Interviewer: One isoleucine in a loop of the target offers the nanobody both its side chain and its backbone. What are the two proteins?

The target, a bacterial Smr/MutS family protein or one domain of it: MDDYFDDPVPIEINGILDLHHFSPKDVKHLIGDYINECRKAGIYELRIIHGKGTGALRRTVHSLLNKSSKVRSFHLADETRGSWGATIVNLKR

The starting nanobody: QVQLVESGGGLVQPGGSLRLSCAASGITFFISYMGWYRQAPGKQRELVARSYGSDNTKYADSVKGRFTISRDNDKSTVYLQMNSLKPEDTAVYYCNIQRIFRSAGGPYESWGQGTQVTVSS

Predicted structure:
Amino acid sequence: MDDYFDDPVPIEINGILDLHHFSPKDVKHLIGDYINECRKAGIYELRIIHGKGTGALRRTVHSLLNKSSKVRSFHLADETRGSWGATIVNLKR
Amino acid sequence: QVQLVESGGGLVQPGGSLRLSCAASGITFFISYMGWYRQAPGKQRELVARSYGSDNTKYADSVKGRFTISRDNDKSTVYLQMNSLKPEDTAVYYCNIQRIFRSAGGPYESWGQGTQVTVSS
Repeated sequence: MDDYFDDPVPIEINGILDLHHFSPKDVKHLIGDYINECRKAGIYELRIIHGKGTGALRRTVHSLLNKSSKVRSFHLADETRGSWGATIVNLKR
Repeated sequence: QVQLVESGGGLVQPGGSLRLSCAASGITFFISYMGWYRQAPGKQRELVARSYGSDNTKYADSVKGRFTISRDNDKSTVYLQMNSLKPEDTAVYYCNIQRIFRSAGGPYESWGQGTQVTVSS
């Protein structure tokens, strides 16, 4: 009996990117490609969900956003009580 | 429009090797699963190998240890190295791309036209 291969779970181009289900090794390409797809769709405000965890994924995301020529600004979405599981990104037009 | 072009098929003796190539255009390579499927006459199309990102590969049990999928991001090309070929590997081999990001109005899966592999004693 042949096993079914795991199909990718599609992610909508709606401005929300949840990184919890992806390998950390792929985060750079996921963010870069998602930004490109959102800009093509006319979406310039994104919410990148990285979780609170140890902060490692958050720091990786922020480093990538700082380096991107397509990002105008970004900030943590929820600063109350230190619940910073997501980053809001404003893209250049 | 995504276009996939397979090449590298042919006639080979049992125990031989072939290297299939699938060149992709019209798509960002890293945001896609790329893979190889095959279909023998009278049989359903089956997964042979699939790759995504840095470390995600899957092989059919019948080809593990004999086939290797690889990719060249600069050329937007995925390869299938087929070693120790057997008559039961005879089939049309198809390249497949599945996009992880769903875009409005665009297809999320694309297939190549296929390349014939024939293993004959």

Designer: That residue is the target's I11, hydrogen-bonded to the backbone of the binder's CDR3, while CDR1 and CDR2 meet a nearby helix. Numbering is sequential along each chain. Every structure and outcome here is a computed prediction, with no laboratory measurement behind it.

Interviewer: Suppose the binder takes G to V at position 53 and S to T at position 54. What happens to binding?

Designer: It is predicted to weaken. In CDR2, S54 makes two hydrogen bonds to the target's D26, and T54 loses the backbone one, which may be the cost. V53 only grazes the target's D26 and H29. The starting design remains the baseline.

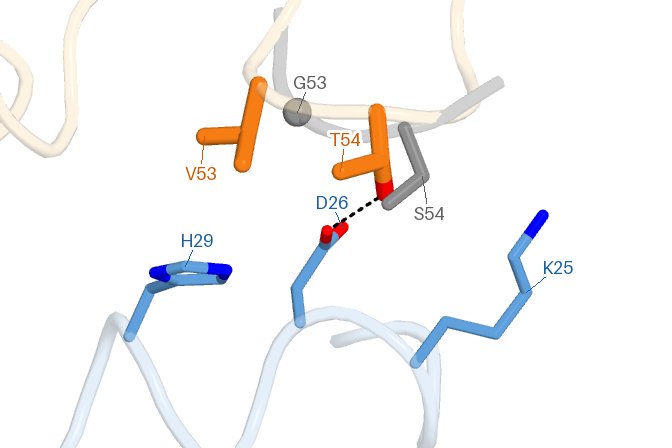
G to V at position 53 and S to T at position 54 near the target's K25, D26 and H29, with old side chains gray, new ones orange and target residues blue. Here and below, any dashes link polar atoms that lie close in one sampled model; the text counts only contacts that most of the models share.

Interviewer: Is the mutant with R to H at position 50 and I to F at position 100 worse than the baseline?

Designer: Yes, it is predicted to be worse. The binder's R50 forms a salt bridge with the target's D7, and its I100 rests against the target's P8, I11 and F22. The mutant has no reliable pose, so contacts cannot tell us which substitution matters.

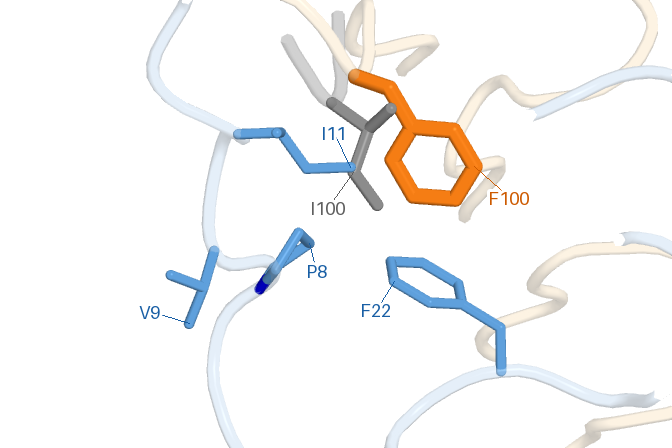
I to F at position 100, with the target's P8, V9, I11 and F22.

Interviewer: True or false: I to P at position 100 with S to Q at position 103 outperforms the baseline.

Designer: False, it is expected to underperform. P100 keeps a backbone bond to the target's I11 but loses the isoleucine's packing. Q103 settles against the target's I13, while the binder's R102 loses its backbone bond there. Proline's rigid ring may fit this stretch poorly.

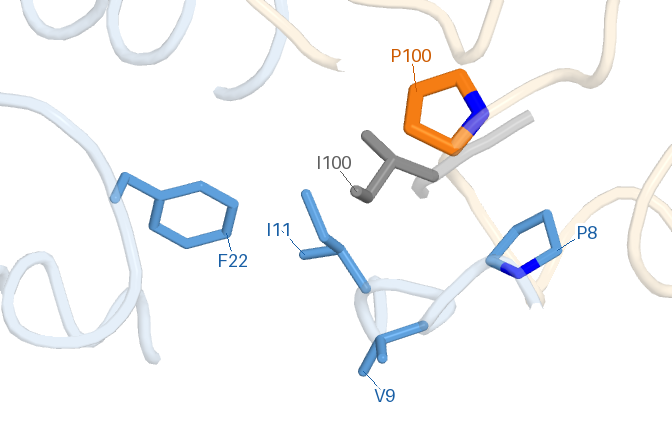
I to P at position 100, with the target's P8, V9, I11 and F22.

Interviewer: What if we introduce F to M at position 101 and R to F at position 102?

Designer: Little change is predicted, so the baseline stays. M101 touches the same target residues as phenylalanine: I11, I13, L30, D33 and Y34. F102 keeps arginine's backbone bonds to the target's I11 and I13. A flexible hydrophobic side chain seems able to stand in for the ring.

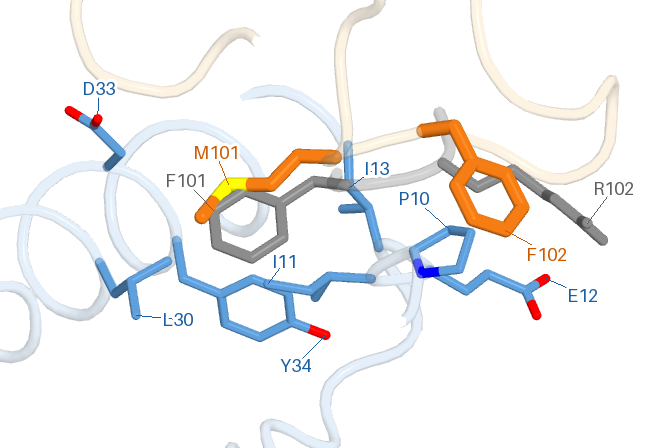
F to M at position 101 and R to F at position 102, with the target's P10 to I13, L30, D33 and Y34.

Interviewer: Does Y to R at position 33 with I to Y at position 100 bind worse?

Designer: Yes, in the prediction. The binder's Y33 and I100 both lean on the target's P8. A charge and a bulky polar ring might disturb that nonpolar contact, but no dependable pose emerges to show it.

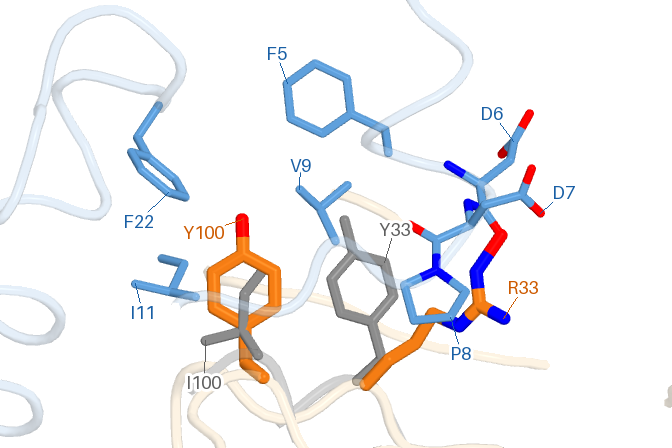
Y to R at position 33 and I to Y at position 100, with the target's F5 to V9, I11 and F22.

Interviewer: True or false: I to G at position 31 with Y to R at position 33 beats the baseline.

Designer: False, it is predicted to fall short. G31 gains a backbone bond to the target's D33. R33 still meets the target's P8 and bonds to the backbone of D6, but the binder's R50 loses its salt bridge. The contacts do not clearly explain the decline.

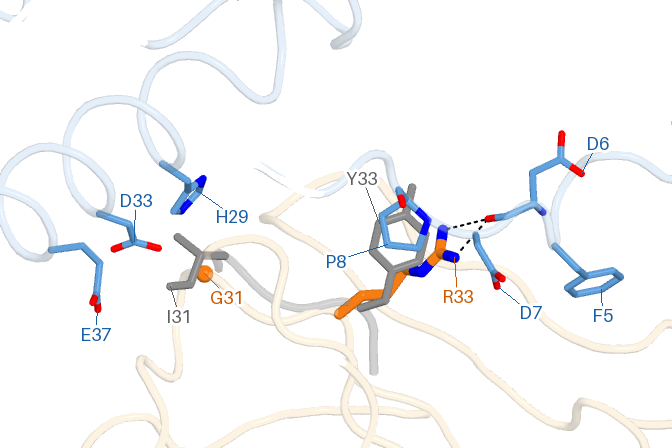
I to G at position 31 and Y to R at position 33, with the target's F5 to P8, H29, D33 and E37.

Interviewer: Suppose we make F to A at position 30 and Y to L at position 52. What follows?

Designer: Predicted binding hardly moves, and neither is kept. A30 still reaches the target's H29, and L52, like the tyrosine, merely brushes the target's F22 and D26. Neither aromatic ring appears essential.

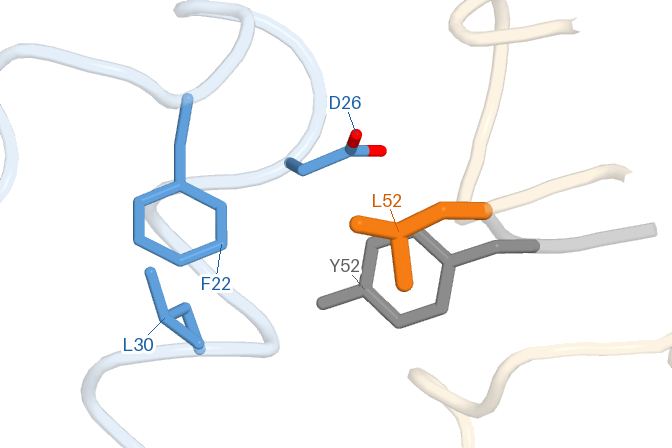
Y to L at position 52, with the target's F22, D26 and L30.

Interviewer: Is R to K at position 99 with I to D at position 100 worse?

Designer: Yes, it is predicted to be far worse, with no trustworthy pose. The binder's R99 has no stable target contact to lose. Suspicion falls on D100, since a carboxylate would be costly to bury between the target's I11 and F22.

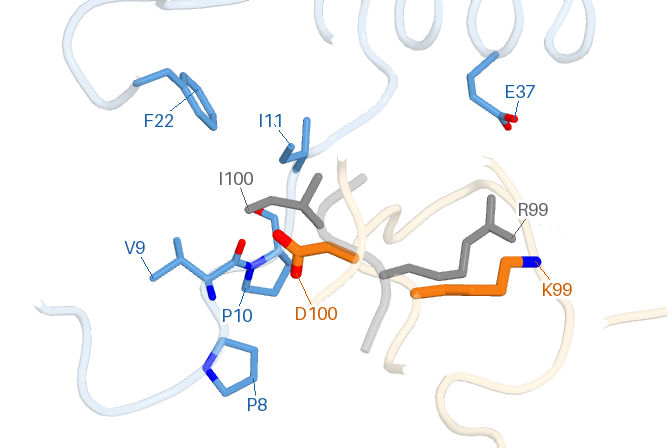
R to K at position 99 and I to D at position 100, with the target's P8 to I11, F22 and E37.

Interviewer: True or false: Q to R at position 98 with I to V at position 100 comes out ahead.

Designer: False, the prediction is a tie, and the baseline holds. The pose shifts, and R98 turns glancing contact with the target's D7 into a salt bridge. V100 keeps the backbone bond and packs against the target's I11, F22 and L30, plausibly because it resembles isoleucine.

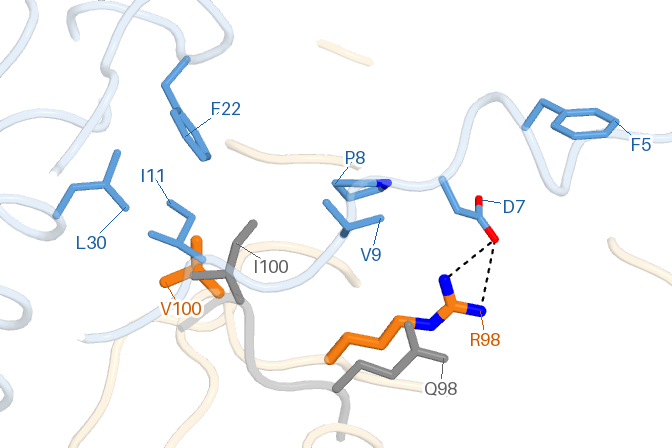
Q to R at position 98 and I to V at position 100, with the target's F5, D7 to V9, I11, F22 and L30.

Interviewer: What would F to S at position 30 and F to Y at position 101 do?

Designer: They are expected to weaken binding, and the pose becomes uncertain. The binder's F30 lies against the target's H29, and its F101 occupies a largely hydrophobic pocket. An added hydroxyl may be unwelcome there, though the serine could also contribute.

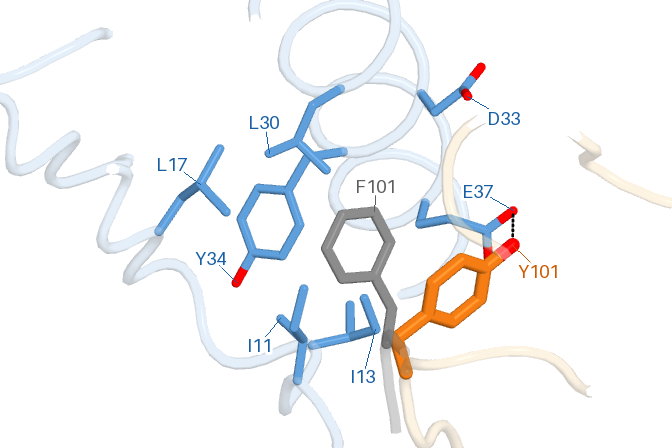
F to Y at position 101, with the target's I11, I13, L17, L30, D33, Y34 and E37.

Interviewer: Is Y to W at position 52 with D to E at position 55 a step down?

Designer: No, it is predicted to be equivalent, so we leave both behind. W52 makes firmer contact with the target's F22. E55 preserves the salt bridge to the target's K25 and adds a hydrogen bond to S23. Either acid apparently serves.

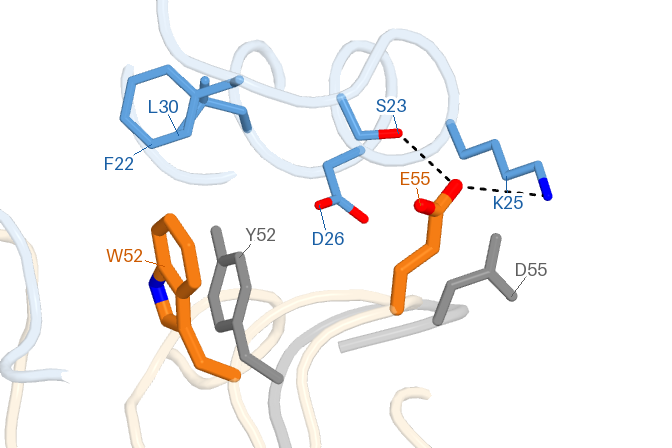
Y to W at position 52 and D to E at position 55, with the target's F22, S23, K25, D26 and L30.

Interviewer: True or false: Y to F at position 33, S to L at position 54 and F to R at position 101 together outperform the baseline.

Designer: False, they are predicted to do far worse, without a credible pose. F33 keeps a ring, but L54 has no hydroxyl for the target's D26, and R101 brings charge to the pocket by the target's I11 and I13. Either could be damaging.

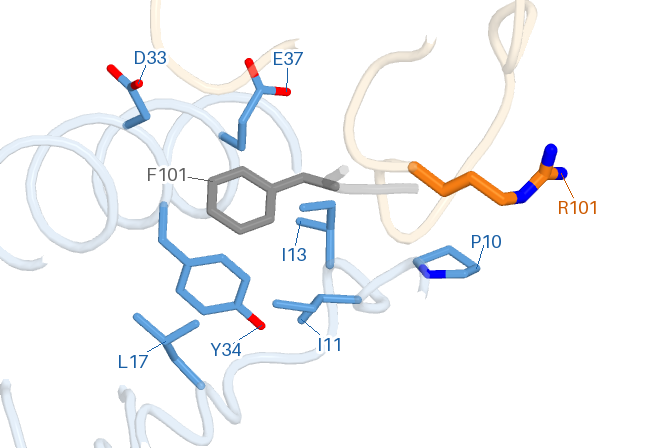
F to R at position 101, laid onto the baseline's pose, with the target's P10, I11, I13, L17, D33, Y34 and E37.

Interviewer: Suppose we try I to V at position 31 and D to E at position 55. How does binding respond?

Designer: It stays about level in the prediction, and the baseline stands. V31 nestles against the target's H29, L30 and D33, where isoleucine makes only light contact. E55 again pairs with the target's K25. These conservative substitutions seem to preserve the local chemistry.

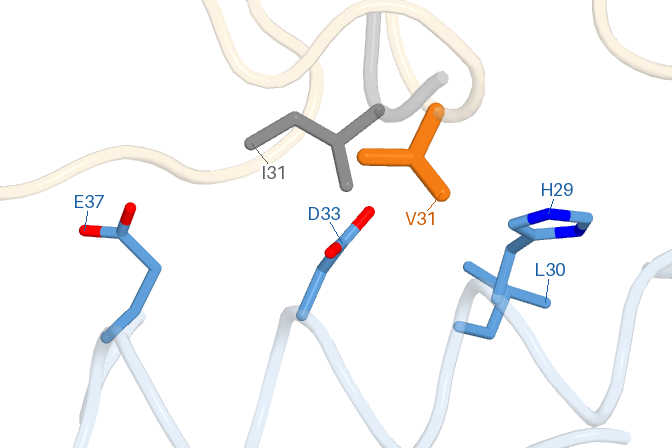
I to V at position 31, with the target's H29, L30, D33 and E37.

Interviewer: Is the mutant with F to I at position 30, I to T at position 31 and G to M at position 53 worse?

Designer: No, it is predicted to be better and becomes the baseline. I30 retains contact with the target's H29, and T31 adds a hydrogen bond to the target's D33. M53 reaches the target's F22, D26 and L30, filling space that glycine leaves empty. Polar pairing and fuller packing may both help, but their shares are unknown.

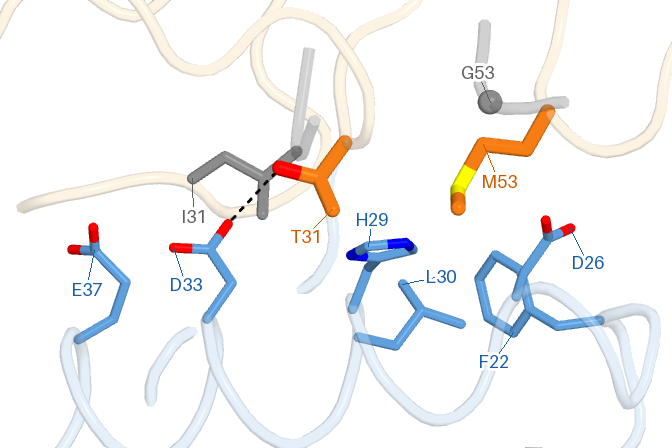
I to T at position 31 and G to M at position 53, with the target's F22, D26, H29, L30, D33 and E37.

Interviewer: True or false: Y to P at position 33 with F to L at position 101 improves on that.

Designer: False, predicted binding is far worse. The pose shifts, though P33 still touches the target's P8. L101 loses phenylalanine's contacts with the target's I13, L17, L30 and Y34. Leucine may lack the reach of phenylalanine or methionine, and proline may also distort CDR1.

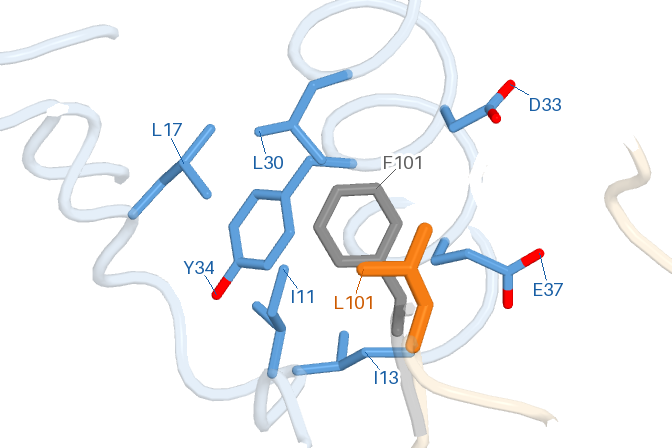
F to L at position 101, with the target's I11, I13, L17, L30, D33, Y34 and E37.

Interviewer: What happens with R to S at position 50 and G to S at position 106?

Designer: Binding is predicted to improve, and both carry forward. R50's contacts with the target's D6, D7 and P8 disappear, and neither serine touches the target consistently. The binder's R102 regains a backbone bond to the target's I13. The salt bridge looks dispensable, but the reason for the gain is unclear.

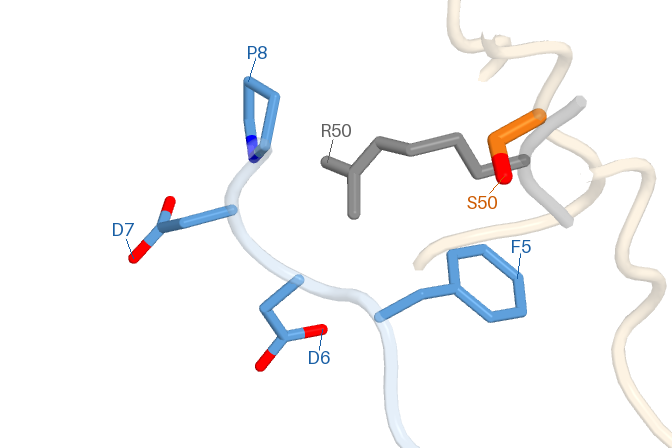
R to S at position 50, with the target's F5, D6, D7 and P8.

Interviewer: Is S to N at position 54 with F to E at position 101 worse than this baseline?

Designer: Yes, far worse by prediction, and no pose is convincing. N54 replaces the serine bonded to the target's D26. E101 would put negative charge into the hydrophobic pocket, beside the target's acidic D33 and E37, which seems the likelier problem.

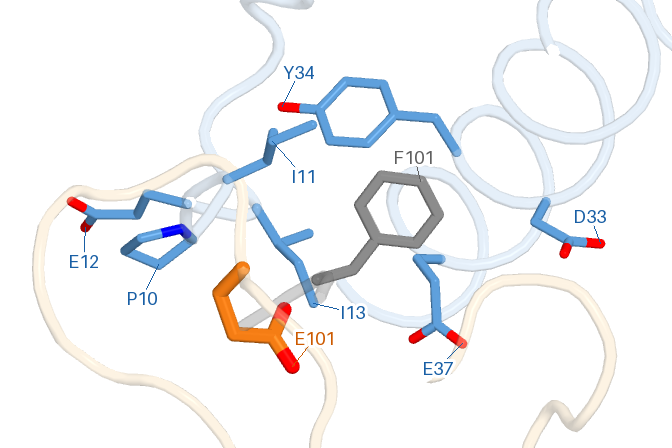
F to E at position 101, laid onto the baseline's pose, with the target's P10 to I13, D33, Y34 and E37.

Interviewer: True or false: T to S at position 28 with Y to F at position 52 outperforms the baseline.

Designer: True, it is predicted to, and both are kept. S28 gives up threonine's packing on the target's D33 and hydrogen bond to E37. The ring at 52 trades the target's P8 for F22. That aromatic pairing may help, though tryptophan's contact there comes with no gain, so the contacts do not settle it.

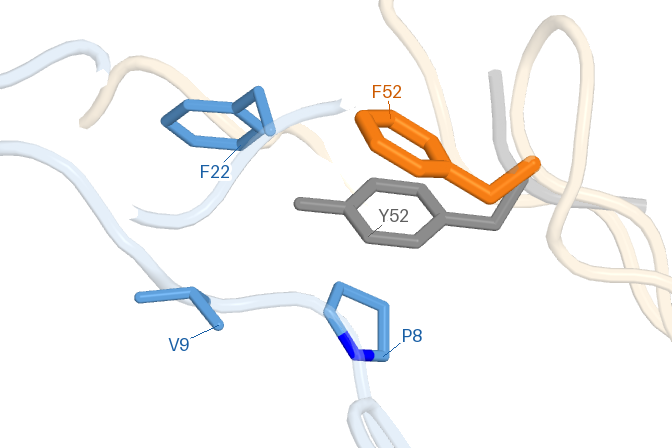
Y to F at position 52, with the target's P8, V9 and F22.

Interviewer: Which design is best overall, and what does this target want?

Designer: That last mutant, which has a confident modelled interface and is predicted to bind far better than the start: QVQLVESGGGLVQPGGSLRLSCAASGISFITSYMGWYRQAPGKQRELVASSFMSDNTKYADSVKGRFTISRDNDKSTVYLQMNSLKPEDTAVYYCNIQRIFRSAGSPYESWGQGTQVTVSS

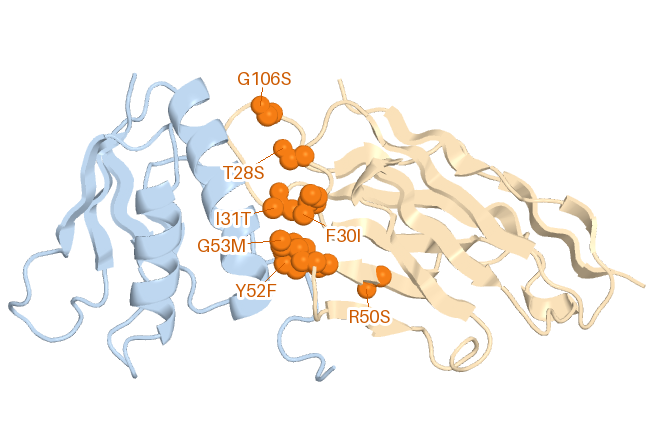
The final complex, with the target pale blue, the binder pale orange and side chains that differ from the start as orange spheres.

Designer: The predictions favor a CDR3 whose positions 100 and 102 bond through their backbone to the target's I11 and I13. Position 100 suits isoleucine or valine, and 101 a hydrophobic side chain with reach, phenylalanine or methionine.

Around that core, the favored binder has Y33 on the target's P8, T31 bonded to D33, and F52 and M53 covering F22 and L30. It keeps serine at 54 for the target's D26 and an acid at 55 for K25, and needs no arginine at 50.

The predictions argue most strongly against charge at 100 or 101, and also against aromatics or proline at 100, tyrosine or leucine at 101, and replacing S54. Every mutant combines substitutions, so these preferences for single positions remain inferences.